Researcher: The target is a HigA family addiction module antitoxin from Alphaproteobacteria, possibly just one domain of it.

Target sequence: MADGTLRDQSIEPSHPGELLGEIVIPGTGLPKTHIAQRLHLSRQTLHDIITRKQPVTPTVAAKLGKLFGNGAGFWIRMQATYDTWHAEHDVDVSQIETLDMA

Starting minibinder, 76 residues: MAEFMIKVLEKAAETGNAGLTKSILLIAIEDKEFMKLYIKRMGGDKEKAKKALVDMGKDYIKNLEKLEKEIDKNMQ

A model of the two together, with the target as the first chain:
């Protein structure tokens, strides 16, 4: 379980596309088009993930986890951490009152 | 799988990418296979492995005491 005090909210967590585009794919020595083909993704879909225009969905996470051998859970958790930070920082919830659940 | 996480964590830390390093580290320390392999890479020295992981996170993670406890928990 993520502990709010472990997370430094001043540092934006990375979108999994950054890891994929900056480290993982370059580390293969293969072109992005080849990686997209192996993942059964369009070039545009892979590009949009790498440029952070699109999330890593559970389906894509399963494909990445298989291709790179690190499991779907790694990719899902990385995306969830990114999404949580942005939900907490980018969404105005001031008009929503917390229910009294006593 | 665990070798993947070590490789990308070390590369991210080497480049000074704070967000990437933090993101990978928080996932990696909860993975028992990662922890086993990381300790092995440090010659079986659990304290050396713990220090290295804590040092990676110290500038990016607010509560170092809790980071240390999570690392200890997953070194069992």
């Amino acid at each position: 379980m993520a502990d709010g005090t472990l997370r430094d909210q001043s540092i934006e967590p990375s979108h999994p596309g950054e890891l994929l585009g900056e480290i993982v794919i370059p580390g293969t020595g293969l072109p992005k088009t080849h990686i997209a083909q192996r993942l059964h993704l369009s070039r545009q879909t892979l590009h949009d993930i790498i440029t952070r225009k699109q999330p890593v969905t559970p389906t894509v996470a399963a494909k990445l986890g298989k291709l790179f051998g690190n499991g779907a859970g790694f990719w899902i958790r990385m995306q969830a951490t990114y999404d949580t930070w942005h939900a907490e920082h980018d969404v105005d919830v001031s008009q929503i009152e917390t229910l009294d659940m006593a | 799988m665990a070798e993947f996480m070590i490789k990308v964590l070390e590369k991210a830390a080497e480049t000074g990418n704070a967000g990437l390093t933090k993101s990978i580290l928080l996932i990696a320390i909860e993975d028992k296979e990662f922890m086993k392999l990381y300790i092995k890479r440090m010659g079986g020295d659990k304290e050396k492995a713990k220090k290295a992981l804590v040092d990676m996170g110290k500038d990016y993670i607010k509560n170092l005491e809790k980071l240390e406890k999570e690392i200890d928990k997953n070194m069992q």

Where is the site?

Modeller: It spans a largely hydrophobic helical patch, including target Leu19, Ile23, Val24, Phe68, Phe74 and Met78, with Glu18 and Arg77 nearby, and loops that include target residues 5–8 and 11–14. Every structure and binding outcome here is computed, not measured.

Researcher: Would p.Asn17Gln with p.Lys66Glu make the binder better?

Modeller: Probably not; it looks unchanged. Binder Asn17 hydrogen-bonds to target Glu18, whereas the longer Gln17 only grazes target Glu22 and Ile23. Binder Glu66 and Leu26 pick up packing on target Leu6, which may compensate. The parent sequence, our best design so far, stays.

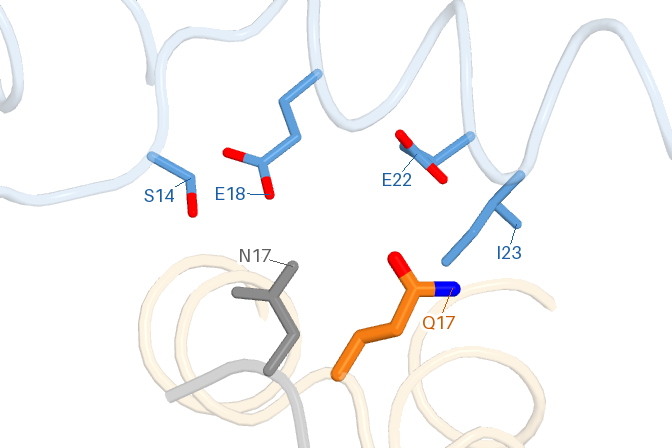
The p.Asn17Gln replacement near target Glu18, Glu22 and Ile23, with the old side chain gray, the new one orange and target residues blue. Only one of the repeated predictions is pictured each time, with dashes for its possible hydrogen bonds; some don't hold up in repeat predictions, and the text doesn't count them.

Researcher: Is binding better after p.Met5Phe with p.Lys66Glu, or not?

Modeller: Not better; it is predicted to be about the same. In the binder's first helix, Met5 touches target Phe74, while Phe5 also reaches target Val24, Phe68, Asn70 and Trp75. However, binder Phe4 loses target Asn70, Phe74 and Trp75. Binder Glu66 meets target Leu6 but sits near the like charge of target Asp3.

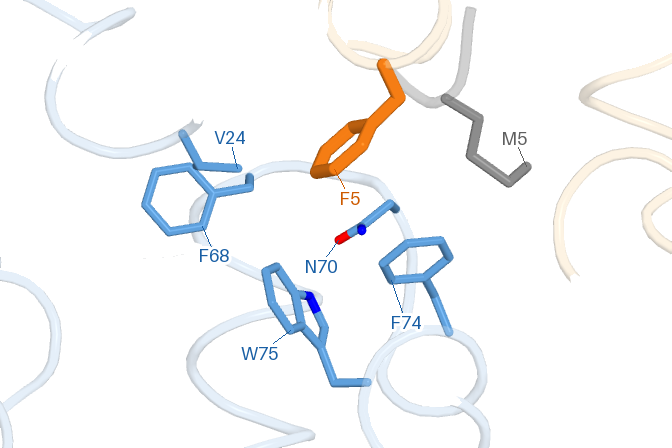
The p.Met5Phe replacement with target Val24, Phe68, Asn70, Phe74 and Trp75.

Researcher: If p.Glu30Pro and p.Asn63Gln were made, would binding suffer?

Modeller: Yes, it is predicted to suffer, and no reliable pose emerges. Binder Glu30 forms a salt bridge with target Arg77, while binder Asn63, in a loop, only brushes target Leu6. Proline may distort the second helix, but the two replacements can't be separated.

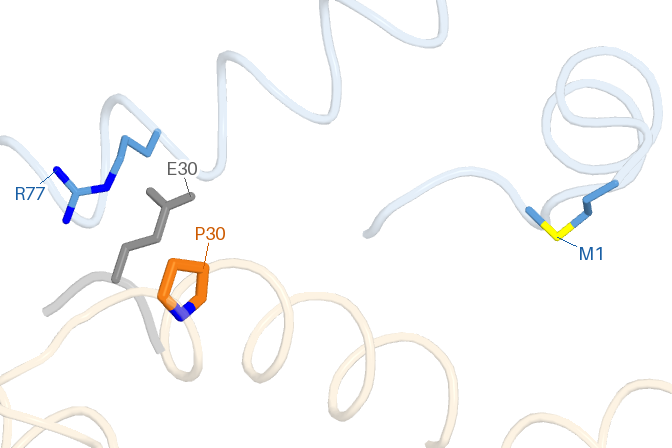
The p.Glu30Pro replacement with target Met1 and Arg77.

Researcher: How should p.Leu20Phe rank against the parent sequence?

Modeller: Below it in predicted binding, with its placement uncertain. Leu20, in the binder's second helix, nestles against target Ser14, Leu19 and Ile23, and makes a backbone hydrogen bond to that serine. A rigid aromatic ring probably doesn't fit there.

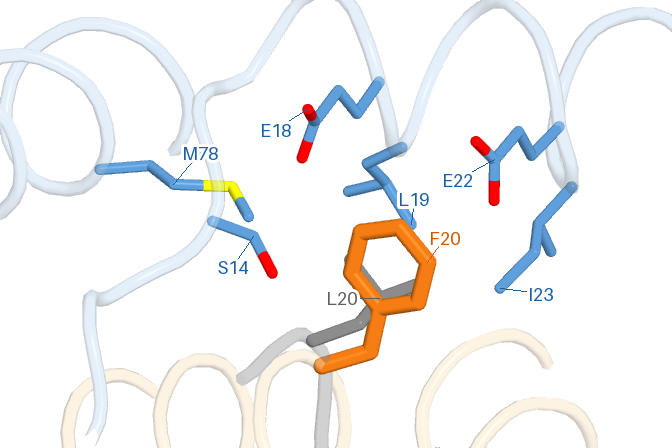
The p.Leu20Phe replacement with target Ser14, Leu19 and Ile23.

Researcher: Does p.Met5Phe alone cost us anything?

Modeller: No, predicted binding holds, without improving. Binder Phe5 again spreads from target Phe74 across the patch, and binder Phe4 again gives up target Asn70, Phe74 and Trp75. The neighbouring rings seem to trade the same surface, so the parent sequence keeps Met5.

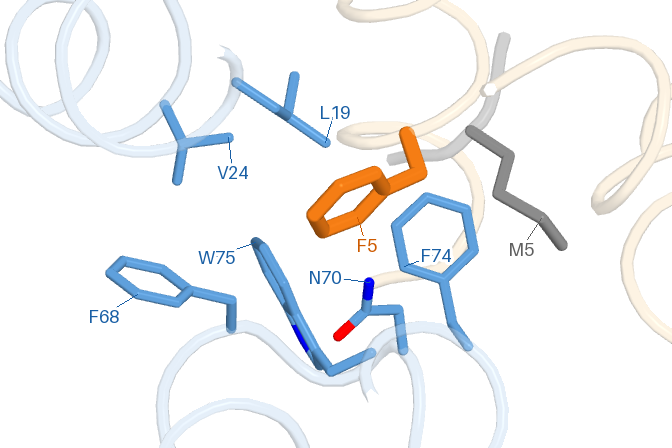
The p.Met5Phe replacement with target Val24, Phe68, Phe74 and Trp75.

Researcher: True or false: the mutant with p.Met1Phe and p.Val8Ile would outperform the parent sequence.

Modeller: False, it is expected to underperform. At the binder's tip, Phe1 keeps the methionine's contact with target Asn70 and adds target Phe74, which binder Phe4 loses. Binder Ile8 touches target Leu19 and Ile23, just as valine does. Crowding is possible, but the contacts don't clearly explain the drop.

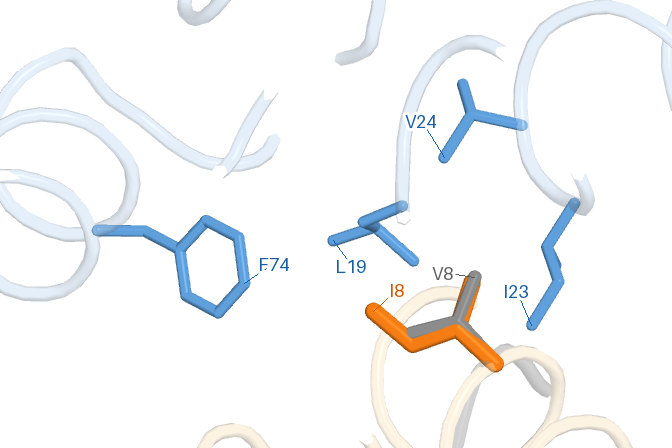
The p.Val8Ile replacement with target Leu19, Ile23, Val24 and Phe74.

Researcher: Would p.Phe4Ile with p.Lys22Val improve the binder?

Modeller: Probably not; it looks worse, and the model can't settle on a pose. Binder Phe4 covers much of the hydrophobic patch, and binder Lys22 hydrogen-bonds to the backbone of target Asp8 and Ile11. Isoleucine offers less surface and valine has no side-chain donor, so either could be responsible.

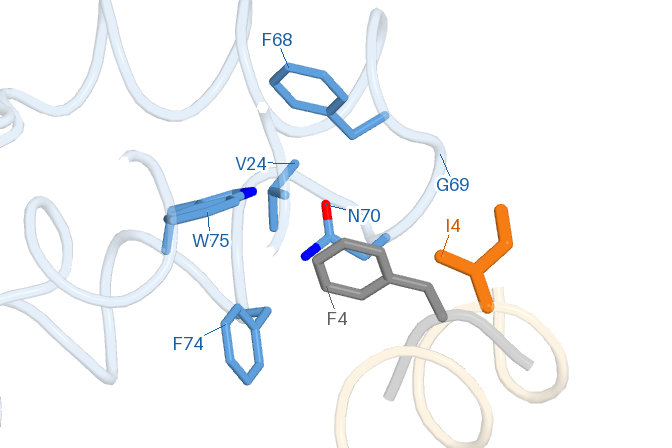
The p.Phe4Ile replacement with target Val24, Phe68, Phe74 and Trp75.

Researcher: Is binding better after p.Ala2Ser?

Modeller: Better, yes, as modelled. Binder Ala2, near the chain's start, has no lasting target contact, and Ser2 only skims target Gly69. Binder Met5 gains target Asn70, while binder Phe4 loses target Phe74 and Trp75. The first helix may sit more comfortably, though these contacts don't account for the gain. This mutant becomes the parent sequence.

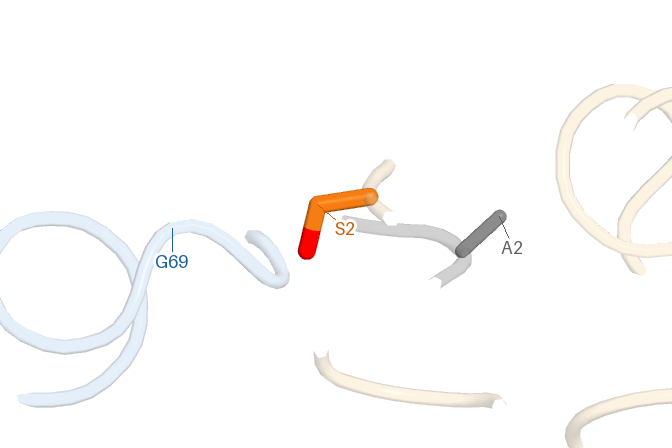
The p.Ala2Ser replacement with target Gly69.

Researcher: If p.Ala12Ile were made, would binding suffer?

Modeller: Yes, predicted binding falls. In the binder's first helix, Ala12 hardly reaches target Ile23. Ile12 presses against it, but the pose shifts and binder Val8 loses target Leu19, despite new contacts along the second helix. The branched side chain may act as a wedge.

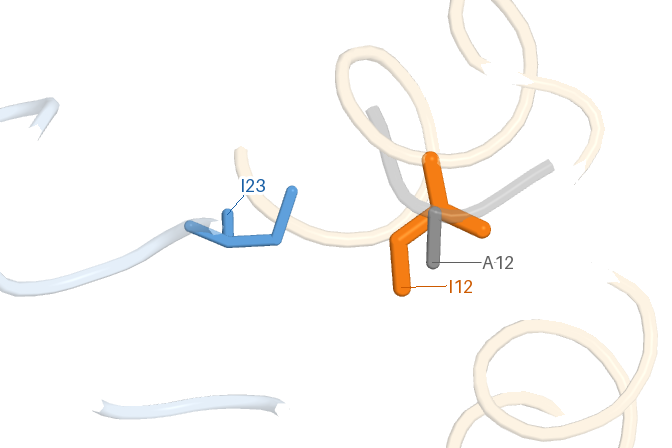
The p.Ala12Ile replacement with target Ile23.

Researcher: Where should p.Ile24Lys with p.Glu30Phe rank?

Modeller: Far below the parent sequence in the predictions, with no trustworthy pose. Binder Ile24 rests on target Leu19 and Phe74, where lysine would put a charge against hydrophobic surface. Binder Phe30 also cannot form a salt bridge with target Arg77. I suspect the lysine, but it isn't isolated.

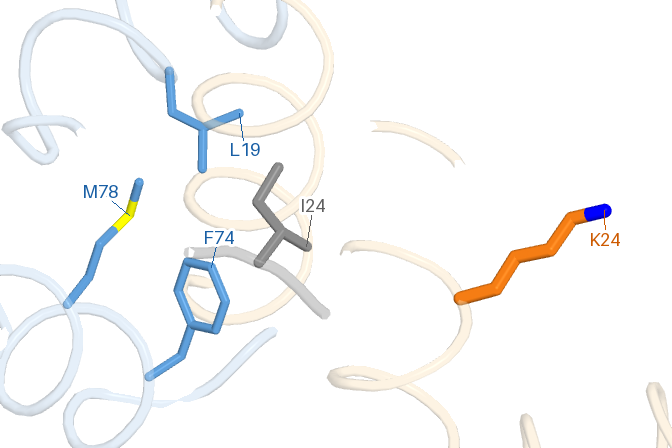
The p.Ile24Lys replacement, laid onto the parent sequence's pose, with target Leu19, Phe74 and Met78.

Researcher: Does p.Asn17Pro cost us any binding?

Modeller: Yes, a large loss is predicted, and the binder's position becomes uncertain. Its hydrogen bond to target Glu18 can't survive, but the Gln17 mutant also lacks that bond and holds level. More likely, proline constrains the binder loop leading into the second helix.

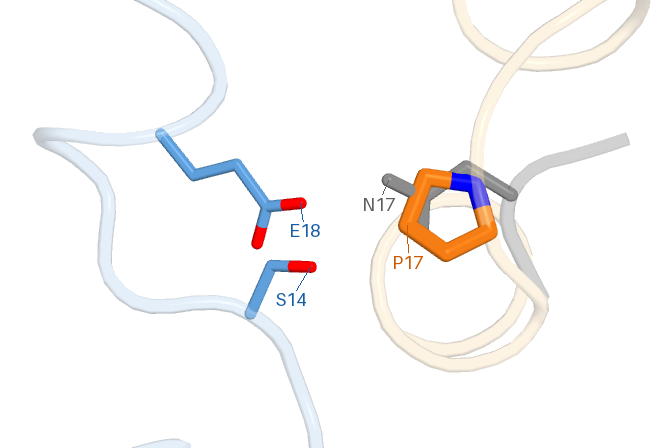
The p.Asn17Pro replacement with target Ser14 and Glu18.

Researcher: True or false: p.Phe4Met with p.Ile27Arg would beat the parent sequence.

Modeller: False, it is predicted to do far worse, without a dependable pose. Binder Phe4 lies on target Val24 and Phe68, and binder Ile27 on target Phe74, Arg77 and Met78. Methionine gives up the ring, while arginine brings positive charge to hydrophobic surface beside target Arg77. Both may contribute.

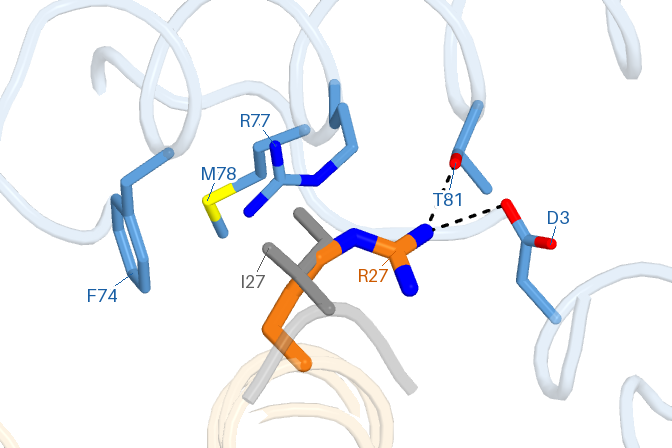
The p.Ile27Arg replacement with target Phe74, Arg77 and Met78.

Researcher: Would p.Ala12Pro with p.Lys62Tyr make the binder better?

Modeller: Probably not; it looks worse. Binder Lys62, in a loop, has no persistent contact in the current parent sequence, whereas Tyr62 lies against target Asp8 and hydrogen-bonds to it. However, binder position 12 slips off target Ile23, as does binder Leu20. Proline may disturb the first helix enough to mask any benefit from tyrosine.

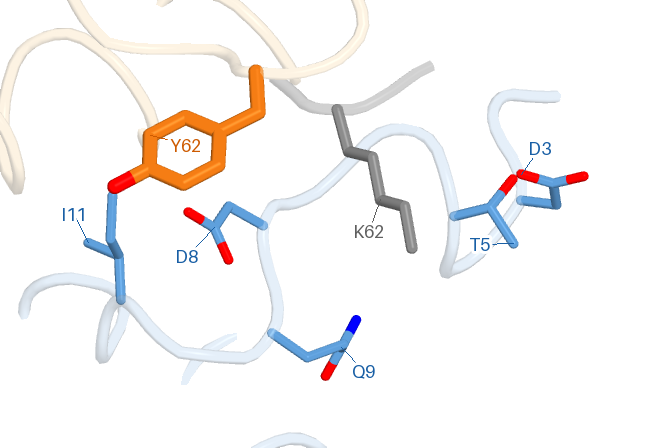
The p.Lys62Tyr replacement with target Thr5, Asp8 and Ile11.

Researcher: Is binding better after p.Glu30Lys, or not?

Modeller: Not better; the prediction is about unchanged. The salt bridge to target Arg77 disappears, and binder Lys30 finds no stable partner. That bridge apparently adds little, so its loss alone is unlikely to explain the Pro30 and Phe30 mutants. The parent sequence keeps Glu30.

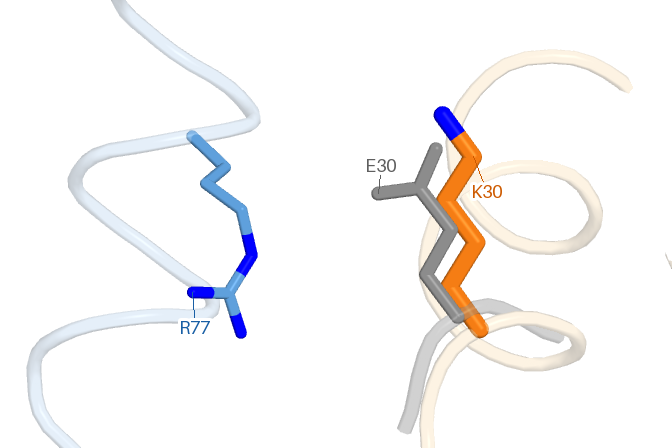
The p.Glu30Lys replacement with target Arg77.

Researcher: If p.Lys22Gln and p.Ile61Val were made, would binding suffer?

Modeller: No, it is predicted to improve greatly. Binder Lys22 by now only grazes target Gln9 and Ile11. Gln22 packs against target Arg7 and Ile11, and hydrogen-bonds to that arginine and to the backbone of target Asp8. In the binder's loop, Val61 meets target Leu6, where Ile61 has no regular contact.

Backbone-to-backbone hydrogen bonds also appear, from binder Tyr60 to target Asp8 and binder Lys62 to target Leu6, although binder Val8 loses target Leu19. A neutral amide plausibly suits the target arginine better than lysine does, and the smaller valine may let the backbones pair. Neither earns the credit alone, and both enter the parent sequence.

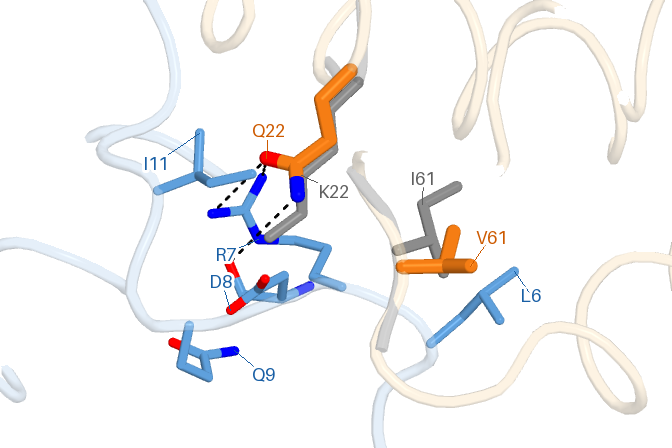
The p.Lys22Gln and p.Ile61Val replacements with target Leu6, Arg7, Asp8 and Ile11.

Researcher: How should p.Ile27Trp rank against that parent sequence?

Modeller: Below it, by prediction. Binder Trp27 keeps target Phe74 but loses target Arg77 and Met78. Some contacts appear elsewhere, yet hydrogen bonds vanish between binder Gln22 and target Arg7, and between binder Ser23 and the backbone of target Ser14. The bulky ring probably unseats the second helix.

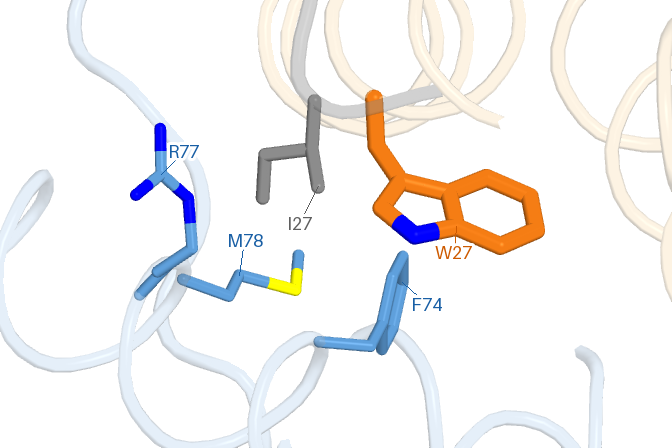
The p.Ile27Trp replacement with target Phe74, Arg77 and Met78.

Researcher: Does p.Lys66Phe cost us anything?

Modeller: Yes, computed binding drops. In the binder's fifth helix, Lys66 lightly touches target Thr5 and Leu6. Phe66 packs against that leucine, and binder Ser2 gains a hydrogen bond to the backbone of target Phe68, but binder Gln22 loses its bond to the backbone of target Asp8. The ring may nudge the target's loop out of place.

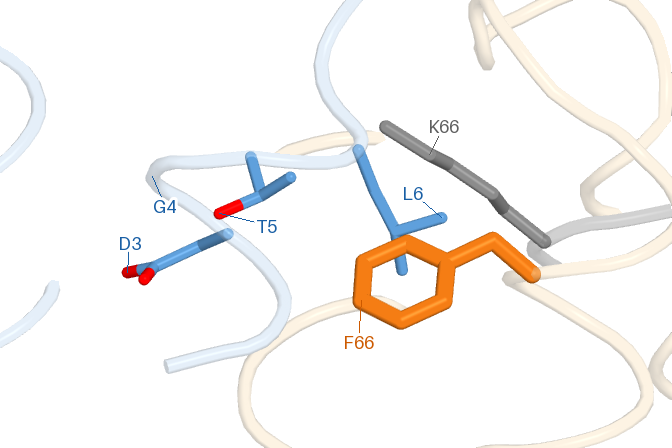
The p.Lys66Phe replacement with target Thr5 and Leu6.

Researcher: True or false: p.Ile24Thr would outperform the parent sequence.

Modeller: False, the two are predicted to roughly tie. Binder Ile24 sits against target Leu19 and Phe74, while the smaller Thr24 only skims them and target Met78. Binder Val8 regains target Leu19 and binder Leu20 meets target Glu18, perhaps making up the difference. The parent sequence keeps Ile24.

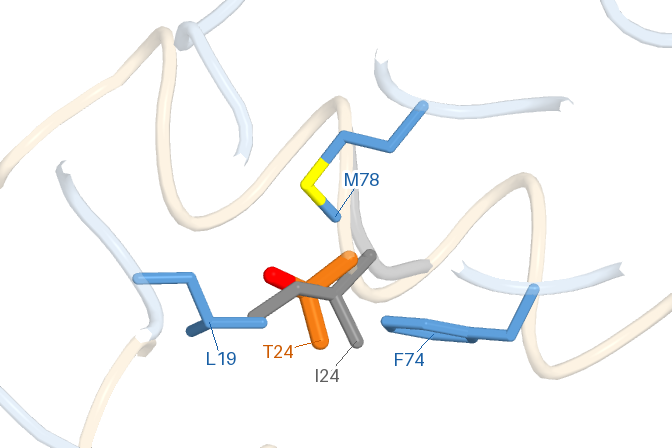
The p.Ile24Thr replacement with target Leu19, Phe74 and Met78.

Researcher: Which design is best overall?

Modeller: The one carrying p.Ala2Ser, p.Lys22Gln and p.Ile61Val. It is predicted to bind far better than the start, with a confidently modelled interface.

Final sequence: MSEFMIKVLEKAAETGNAGLTQSILLIAIEDKEFMKLYIKRMGGDKEKAKKALVDMGKDYVKNLEKLEKEIDKNMQ

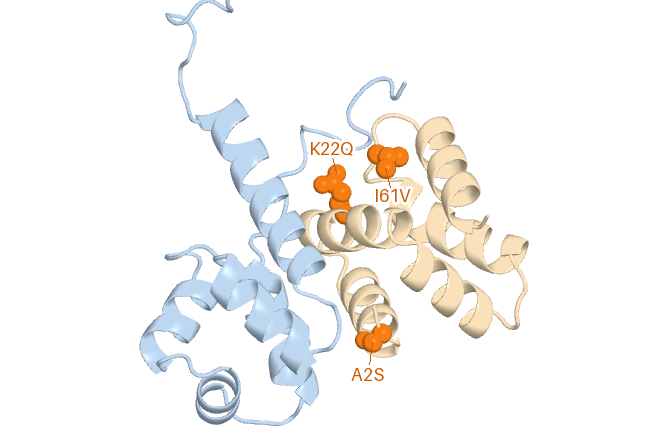
The final complex, with the target pale blue, the binder pale orange, and the p.Ala2Ser, p.Lys22Gln and p.Ile61Val side chains as orange spheres.

Researcher: So what does this target want from a binder?

Modeller: The predictions favor closely fitted hydrophobic side chains on the helical patch: binder Phe4 on target Val24 and Phe68, binder Leu20 on target Leu19 and Ile23, and binder Ile27 on target Phe74 and Met78. The evidence for Phe4 comes only from paired replacements.

Along target residues 6–11, they favor binder Gln22 together with Val61, offering neutral hydrogen bonding, compact packing and paired backbones. Serine is preferred to alanine at binder position 2, while position 5 tolerates phenylalanine, 24 threonine and 30 lysine.

They disfavor added bulk at binder positions 12, 20, 27 and 66, and proline at 17. Judging from paired replacements, it also seems wise to avoid proline in the contacting helices and positive charge at binder positions 24 and 27.